User: The target is large ribosomal subunit protein uL11m from green plants.

Target sequence: MSTSGKLLQSSIKLIVPAGGAKPAPPVGPAIGQAGLNLMQFCKDFNARTEKYVPETPMRCQIRAFRDKSYEFTVKTPRTSWFIKRCAGVEKSSQQPGHKVQGVITLKHVYHIAAVKQADQPNMSLRAWCESILAQCKSMGIAVVRDEAAAKAFPRDGSMPAAGS

Starting minibinder: GFSEKELDKVADKLEKIINDIFESEEYEKAVKKQNKEIFEKGREKFEKYLSKYRKNKDRDALAKAFDLYEDLLDELADAQ

Co-folded model of the target and the binder:
Amino acid sequence: MSTSGKLLQSSIKLIVPAGGAKPAPPVGPAIGQAGLNLMQFCKDFNARTEKYVPETPMRCQIRAFRDKSYEFTVKTPRTSWFIKRCAGVEKSSQQPGHKVQGVITLKHVYHIAAVKQADQPNMSLRAWCESILAQCKSMGIAVVRDEAAAKAFPRDGSMPAAGS
Amino acid sequence: GFSEKELDKVADKLEKIINDIFESEEYEKAVKKQNKEIFEKGREKFEKYLSKYRKNKDRDALAKAFDLYEDLLDELADAQ
């Protein structure tokens, strides 16, 4: 886009809880440093995110222009957040282990991929599913066929001995 | 089941994907529309965490690298 009156001054990326933007850290300093109207941003963000479950950690990108106007976009939470919630893993430990931390099903993987494809339509659903499977490995999250297998899966870091 | 050898393969594939992105037509178009520095800083962070994984086998660093990969995908989409 080419506009003579809209020169980008800075770009700010924040994770902000849906409906929970406040004139406090981390929003306050980030918006204030850009010279933008902090109270107006919080009001705008909270209004735009009204439709989401409160506290959902939305990814927000704010573009501040030299004329002190701004635009922002709100995107779905990180894929890692979805994986943790599907696995029932609440807060990360201070020492995330090298063990299996949780388990999700193939249905979860497909569901997450469908949500993320809406944000990033250039990637196929298959590509998203493959990426999510790989990401689960890096997070120590096992992927199993269905809920029955998920309930049977050991949670204490041991791997099933099947075929070992 | 998630051996170091298997995770090394994951890291290798993710690194290749990132490198391909920075050589792609989509990236070339994006830097014409957006500040190139945003992509360069994102790549620098990604490489930092990937290196941390390779040196220490720090699985949390590999997991973080995936978050940064998603951030770069977002920047590409926003530049389209």

Model: All structures and outcomes here are computed predictions, unconfirmed by experiment.

User: What happens when the binder's glutamate 6 goes to serine, aspartate 60 to serine and leucine 62 to valine?

Model: Only Leu62 has a steady target partner, Ser138. The variant ranks about the same, so the starting design remains the template. Val62 keeps that contact, while Ser6 grazes target Lys137.

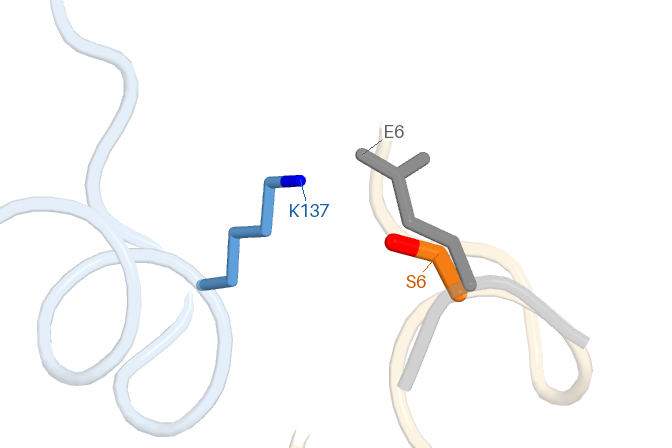
Glutamate 6 to serine beside target Lys137, with the old side chain gray, the new orange and the target blue. These views use one predicted model apiece and draw its polar contacts as dashes; the text counts only contacts that most of the models share.

User: What about leucine 73 to phenylalanine, in helix 4?

Model: Leu73 lies against target Met123 and Trp128, and its backbone hydrogen-bonds to Gln120. The mutant ranks lower. Phe73 meets target Asn122 and Met123 but loses Trp128 and the bond, suggesting the ring fits poorly.

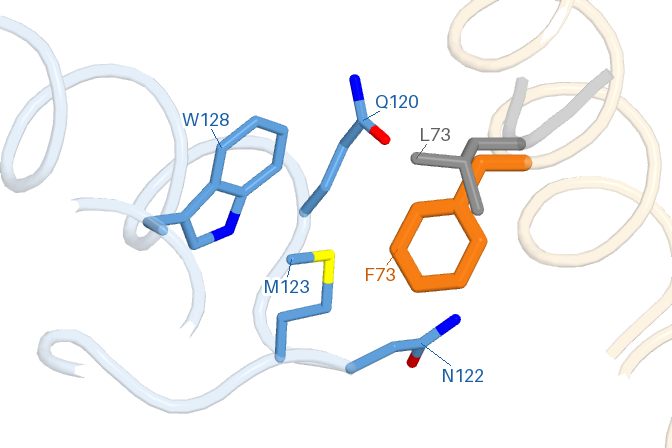
Leucine 73 to phenylalanine, with target Gln120, Asn122, Met123 and Trp128.

User: And phenylalanine 66 to threonine?

Model: Phe66, also in helix 4, covers target Ala134, Gln135 and Ser138. Threonine makes a far poorer predicted binder. It reaches only Gln135, probably being too small to cover this helical surface.

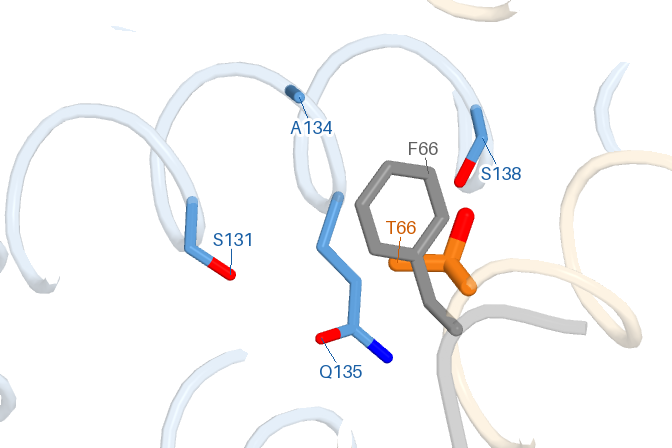
Phenylalanine 66 to threonine, with target Ala134, Gln135 and Ser138.

User: Leucine 68 to valine?

Model: This helix 4 leucine has no steady target contact. The ranking is essentially unchanged, and the template stays. Valine finds no partner either.

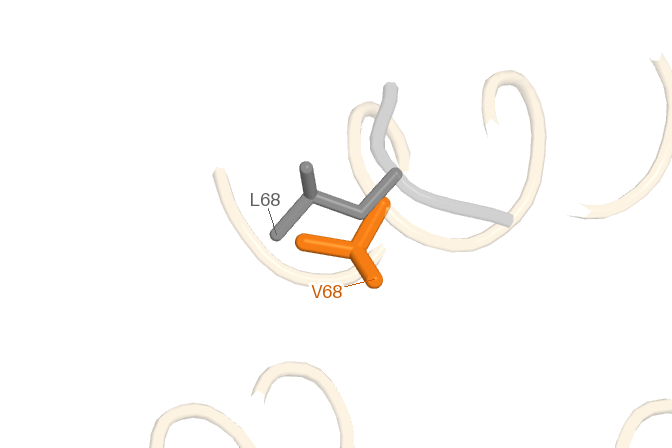
Leucine 68 to valine, with no target residue nearby.

User: How does alanine 77 to glutamine fare?

Model: Ala77, late in helix 4, just brushes target Asp119 and Gln120. This design ranks higher and becomes the template. Gln77 hydrogen-bonds to the Asp119 backbone and to Gln120, which it also rests against. Its longer polar side chain apparently bridges a gap alanine cannot.

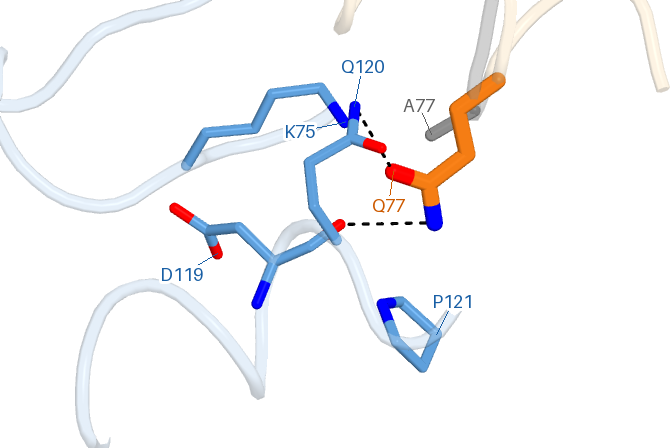
Alanine 77 to glutamine, with target Asp119 and Gln120.

User: On this template, what does leucine 73 to phenylalanine do?

Model: Here Leu73 makes a backbone hydrogen bond to target Gln120. Phenylalanine again ranks lower. It loses the bond and only skims target Met123, another hint of a shape mismatch.

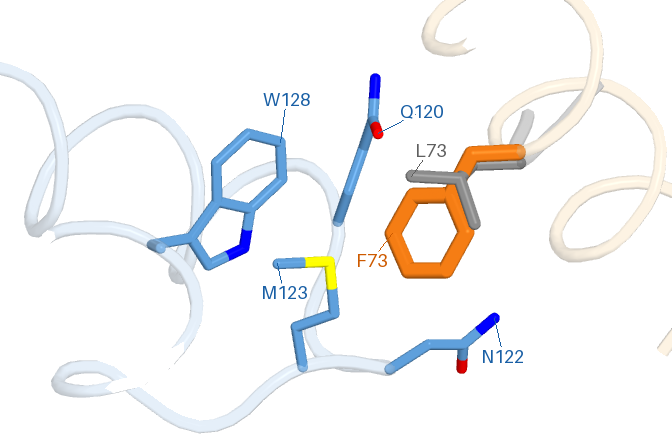
Leucine 73 to phenylalanine, with target Gln120, Asn122, Met123 and Trp128.

User: Suppose a round combines arginine 59 to histidine, aspartate 74 to proline and glutamine 77 to tryptophan?

Model: Binder Arg59 grazes target Ser138. Asp74 forms a salt bridge with the target's own Arg59 and contacts its Lys75 and Gln120, while Gln77 bonds to target Asp119 and Gln120. The combination ranks far lower, with no reliable placement on the target. Proline may distort helix 4 while removing a charge pair, but no single mutation can be blamed.

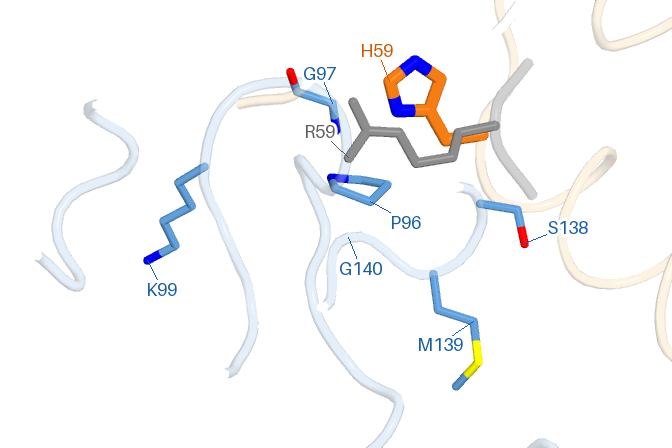
Arginine 59 to histidine, with target Gly97, Ser138 and Gly140.

User: And asparagine 35 to aspartate, aspartate 67 to serine and glutamine 77 to serine?

Model: Asn35, in a loop, has no steady partner. Asp67 engages target Arg78 and Ser80, and Gln77 holds target Asp119 and Gln120. The result is roughly a tie, so none is kept. Ser67 retains the backbone bond to Arg78 and Ser77 the bond to Asp119, perhaps softening the loss of other contacts.

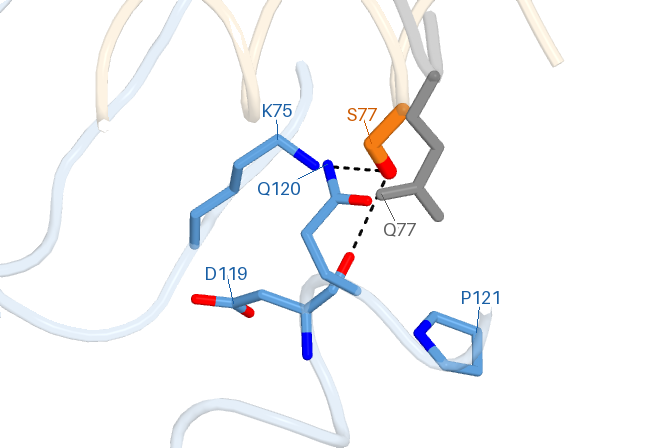
Glutamine 77 to serine, with target Asp119 and Gln120.

User: Alanine 63 to isoleucine?

Model: From helix 4, Ala63 lightly touches target Ser138 and Met139. The variant ranks level with the template, which stays. Ile63 sits more fully against both, but binder Asp67 loses its bond to target Ser80, possibly offsetting that.

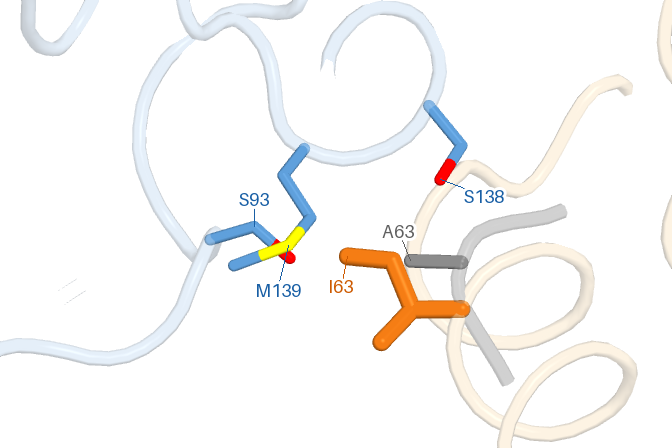
Alanine 63 to isoleucine, with target Ser138 and Met139.

User: What about asparagine 35 to aspartate alone?

Model: Asn35 makes no lasting target contact. The mutant is a better predicted binder and becomes the template. Asp35 makes none either, and although binder Arg59 now meets target Gly140 and binder Ala63 meets target Ser138, the contacts do not clearly explain the gain.

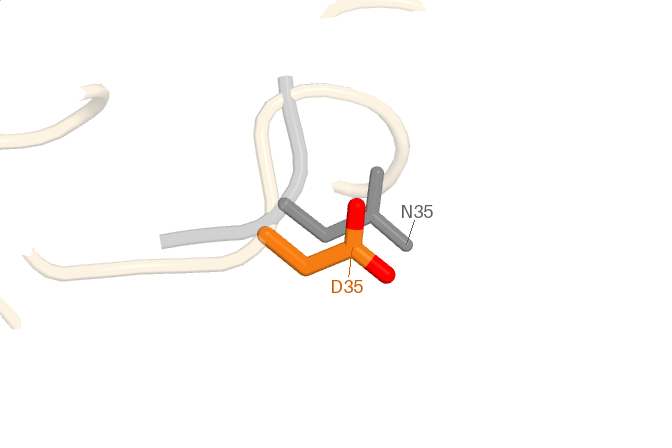
Asparagine 35 to aspartate, with no target residue nearby.

User: Phenylalanine 2 to tyrosine?

Model: Phe2, in the opening loop, nestles against target Val100, Lys137, Gly140 and Ile141. The ranking hardly moves, and the template stands. Tyr2 trades Val100 for target Met159 and hydrogen-bonds to the Ile141 backbone, but binder Arg59 loses contacts, which may cancel any benefit.

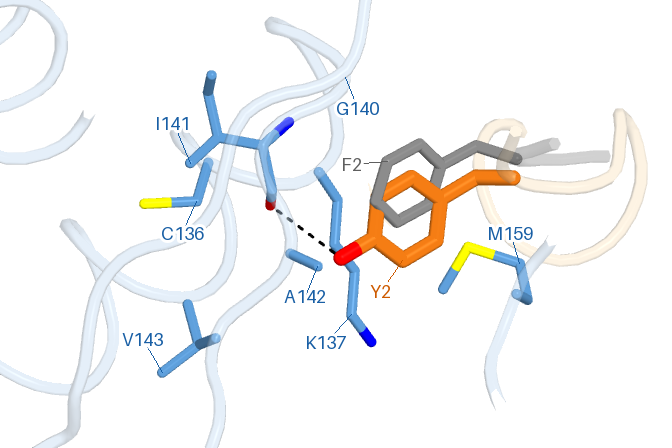
Phenylalanine 2 to tyrosine, with target Lys137, Gly140, Ile141 and Met159.

User: What does leucine 7 to glutamate do?

Model: Leu7, in helix 1, leans on target Lys137. Glutamate ranks far lower. It only grazes target Lys137 and Ser138, forming no salt bridge. Leucine probably suits the lysine's hydrocarbon stem, and may also support the binder's fold.

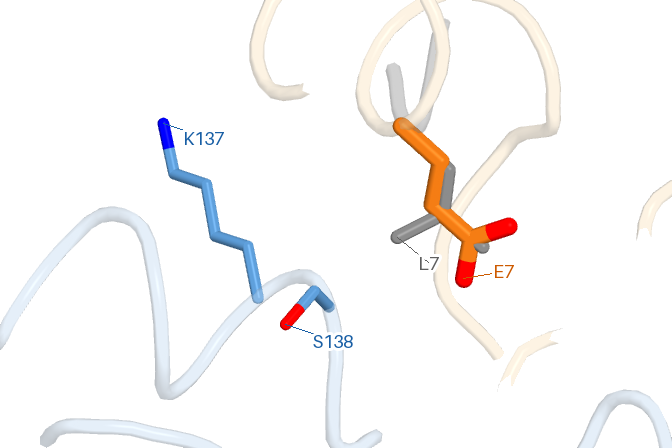
Leucine 7 to glutamate, with target Lys137 and Ser138.

User: How about phenylalanine 2 to tyrosine, alanine 63 to lysine and leucine 76 to valine together?

Model: Phe2 touches target Val100, Lys137, Gly140 and Ile141, Ala63 touches target Ser138, and Leu76 in helix 4 has no steady partner. The trio ranks higher and enters the template. Tyr2 bonds to the Ile141 backbone, Lys63 spans target Ser138 and Met139, and Val76 stays clear. Tyrosine alone makes little difference, so the gain seems to need at least one of the others.

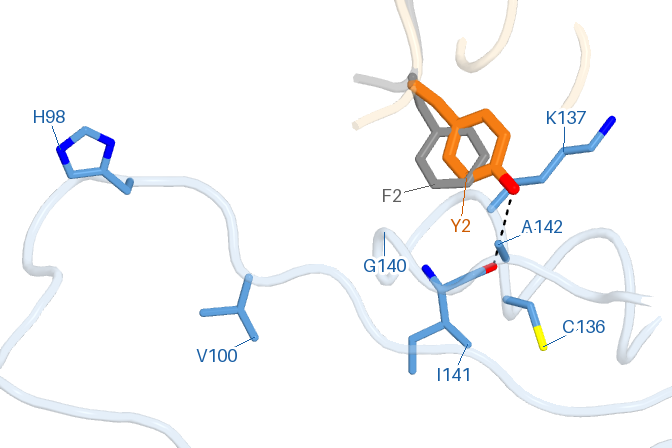
Phenylalanine 2 to tyrosine, with target Val100, Lys137, Gly140 and Ile141.

User: Aspartate 78 to asparagine?

Model: Asp78, near the end of helix 4, forms a salt bridge with target Lys75. The mutant is a comparable predicted binder and is not kept. Asn78 hydrogen-bonds to target Gln61 and Lys75, plausibly compensating for the charge.

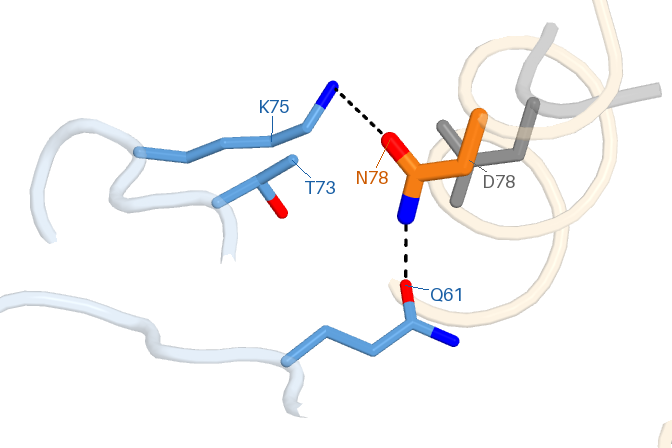
Aspartate 78 to asparagine, with target Gln61 and Lys75.

User: And glutamate 70 to arginine?

Model: Glu70, midway along helix 4, pairs with target Arg59 and Lys116 and hydrogen-bonds to the side chain and backbone of target Thr79. Arginine gives a far poorer predicted binder. No dependable complex emerges, likely because a bulky positive residue now faces a positive site.

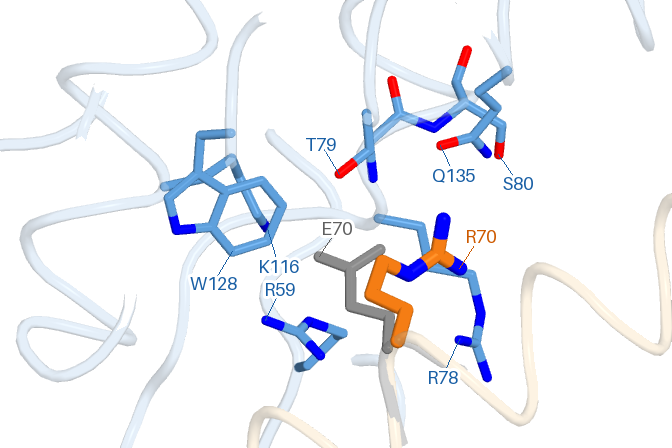
Glutamate 70 to arginine, overlaid on the template's pose, with target Arg59, Thr79 and Lys116.

User: Glutamate 75 to aspartate?

Model: Glu75, in helix 4, forms a salt bridge with target Lys13. The two designs rank alike, leaving the template unchanged. Asp75 keeps the bridge, so the shorter acid seems sufficient.

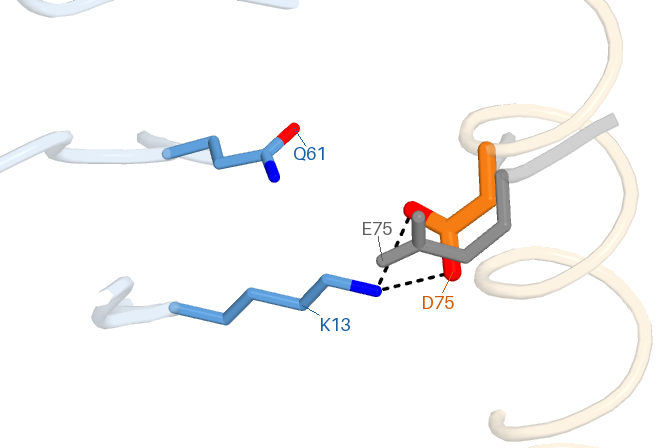
Glutamate 75 to aspartate, with target Lys13 and Gln61.

User: Glutamate 26 to glycine?

Model: Glu26, in helix 2, rests against target Asn122. The ranking holds about steady, and glutamate stays. Glycine gives up that contact, suggesting it contributes little.

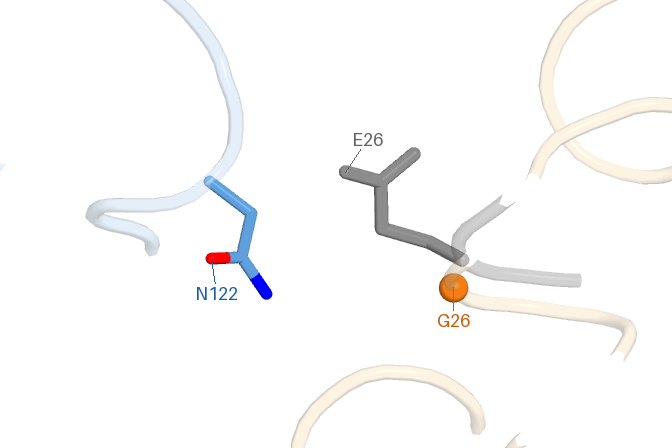
Glutamate 26 to glycine, with target Asn122.

User: Which design ranks highest overall?

Model: The one carrying alanine 77 to glutamine, asparagine 35 to aspartate, phenylalanine 2 to tyrosine, alanine 63 to lysine and leucine 76 to valine. It ranks far higher than the start, with a confidently predicted interface.

Final sequence: GYSEKELDKVADKLEKIINDIFESEEYEKAVKKQDKEIFEKGREKFEKYLSKYRKNKDRDALKKAFDLYEDLLDEVQDAQ

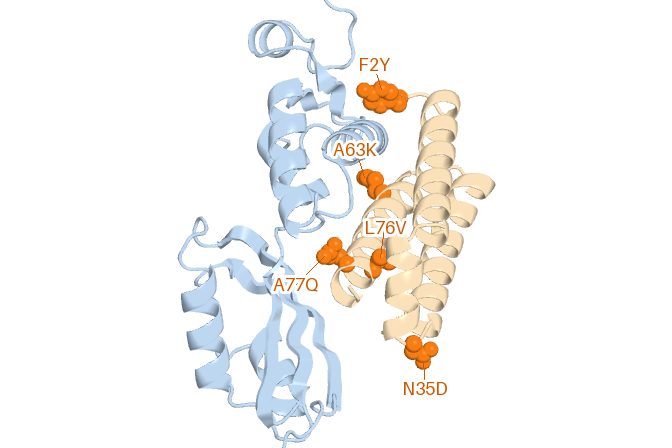
The final complex, with the target pale blue, the binder pale orange and the mutated side chains as orange spheres.

User: What does this target want from a binder?

Model: The predictions favor a helix 4 that combines acids with well-fitted nonpolar side chains. Glu70 faces target Arg59 and Lys116, while Asp71, Asp74, Glu75 and Asp78 pair with target Arg78, Arg59, Lys13 and Lys75, respectively. Position 75 tolerates a shorter acid, and 78 a neutral amide. The preferred packing uses an aromatic ring at 66, leucine at 73 beside target Met123 and Trp128, and, from helix 1, leucine at 7 against target Lys137.

They also favor a polar side chain at 77 that reaches the target loop around Gln120, and aspartate at 35 for unclear reasons. Either phenylalanine or tyrosine serves at 2, while Lys63 and Val76 are supported only in combination with Tyr2.

They argue against arginine at 70, a small polar residue at 66, an acid at 7, phenylalanine at 73, and the combination of His59, Pro74 and Trp77 in the binder.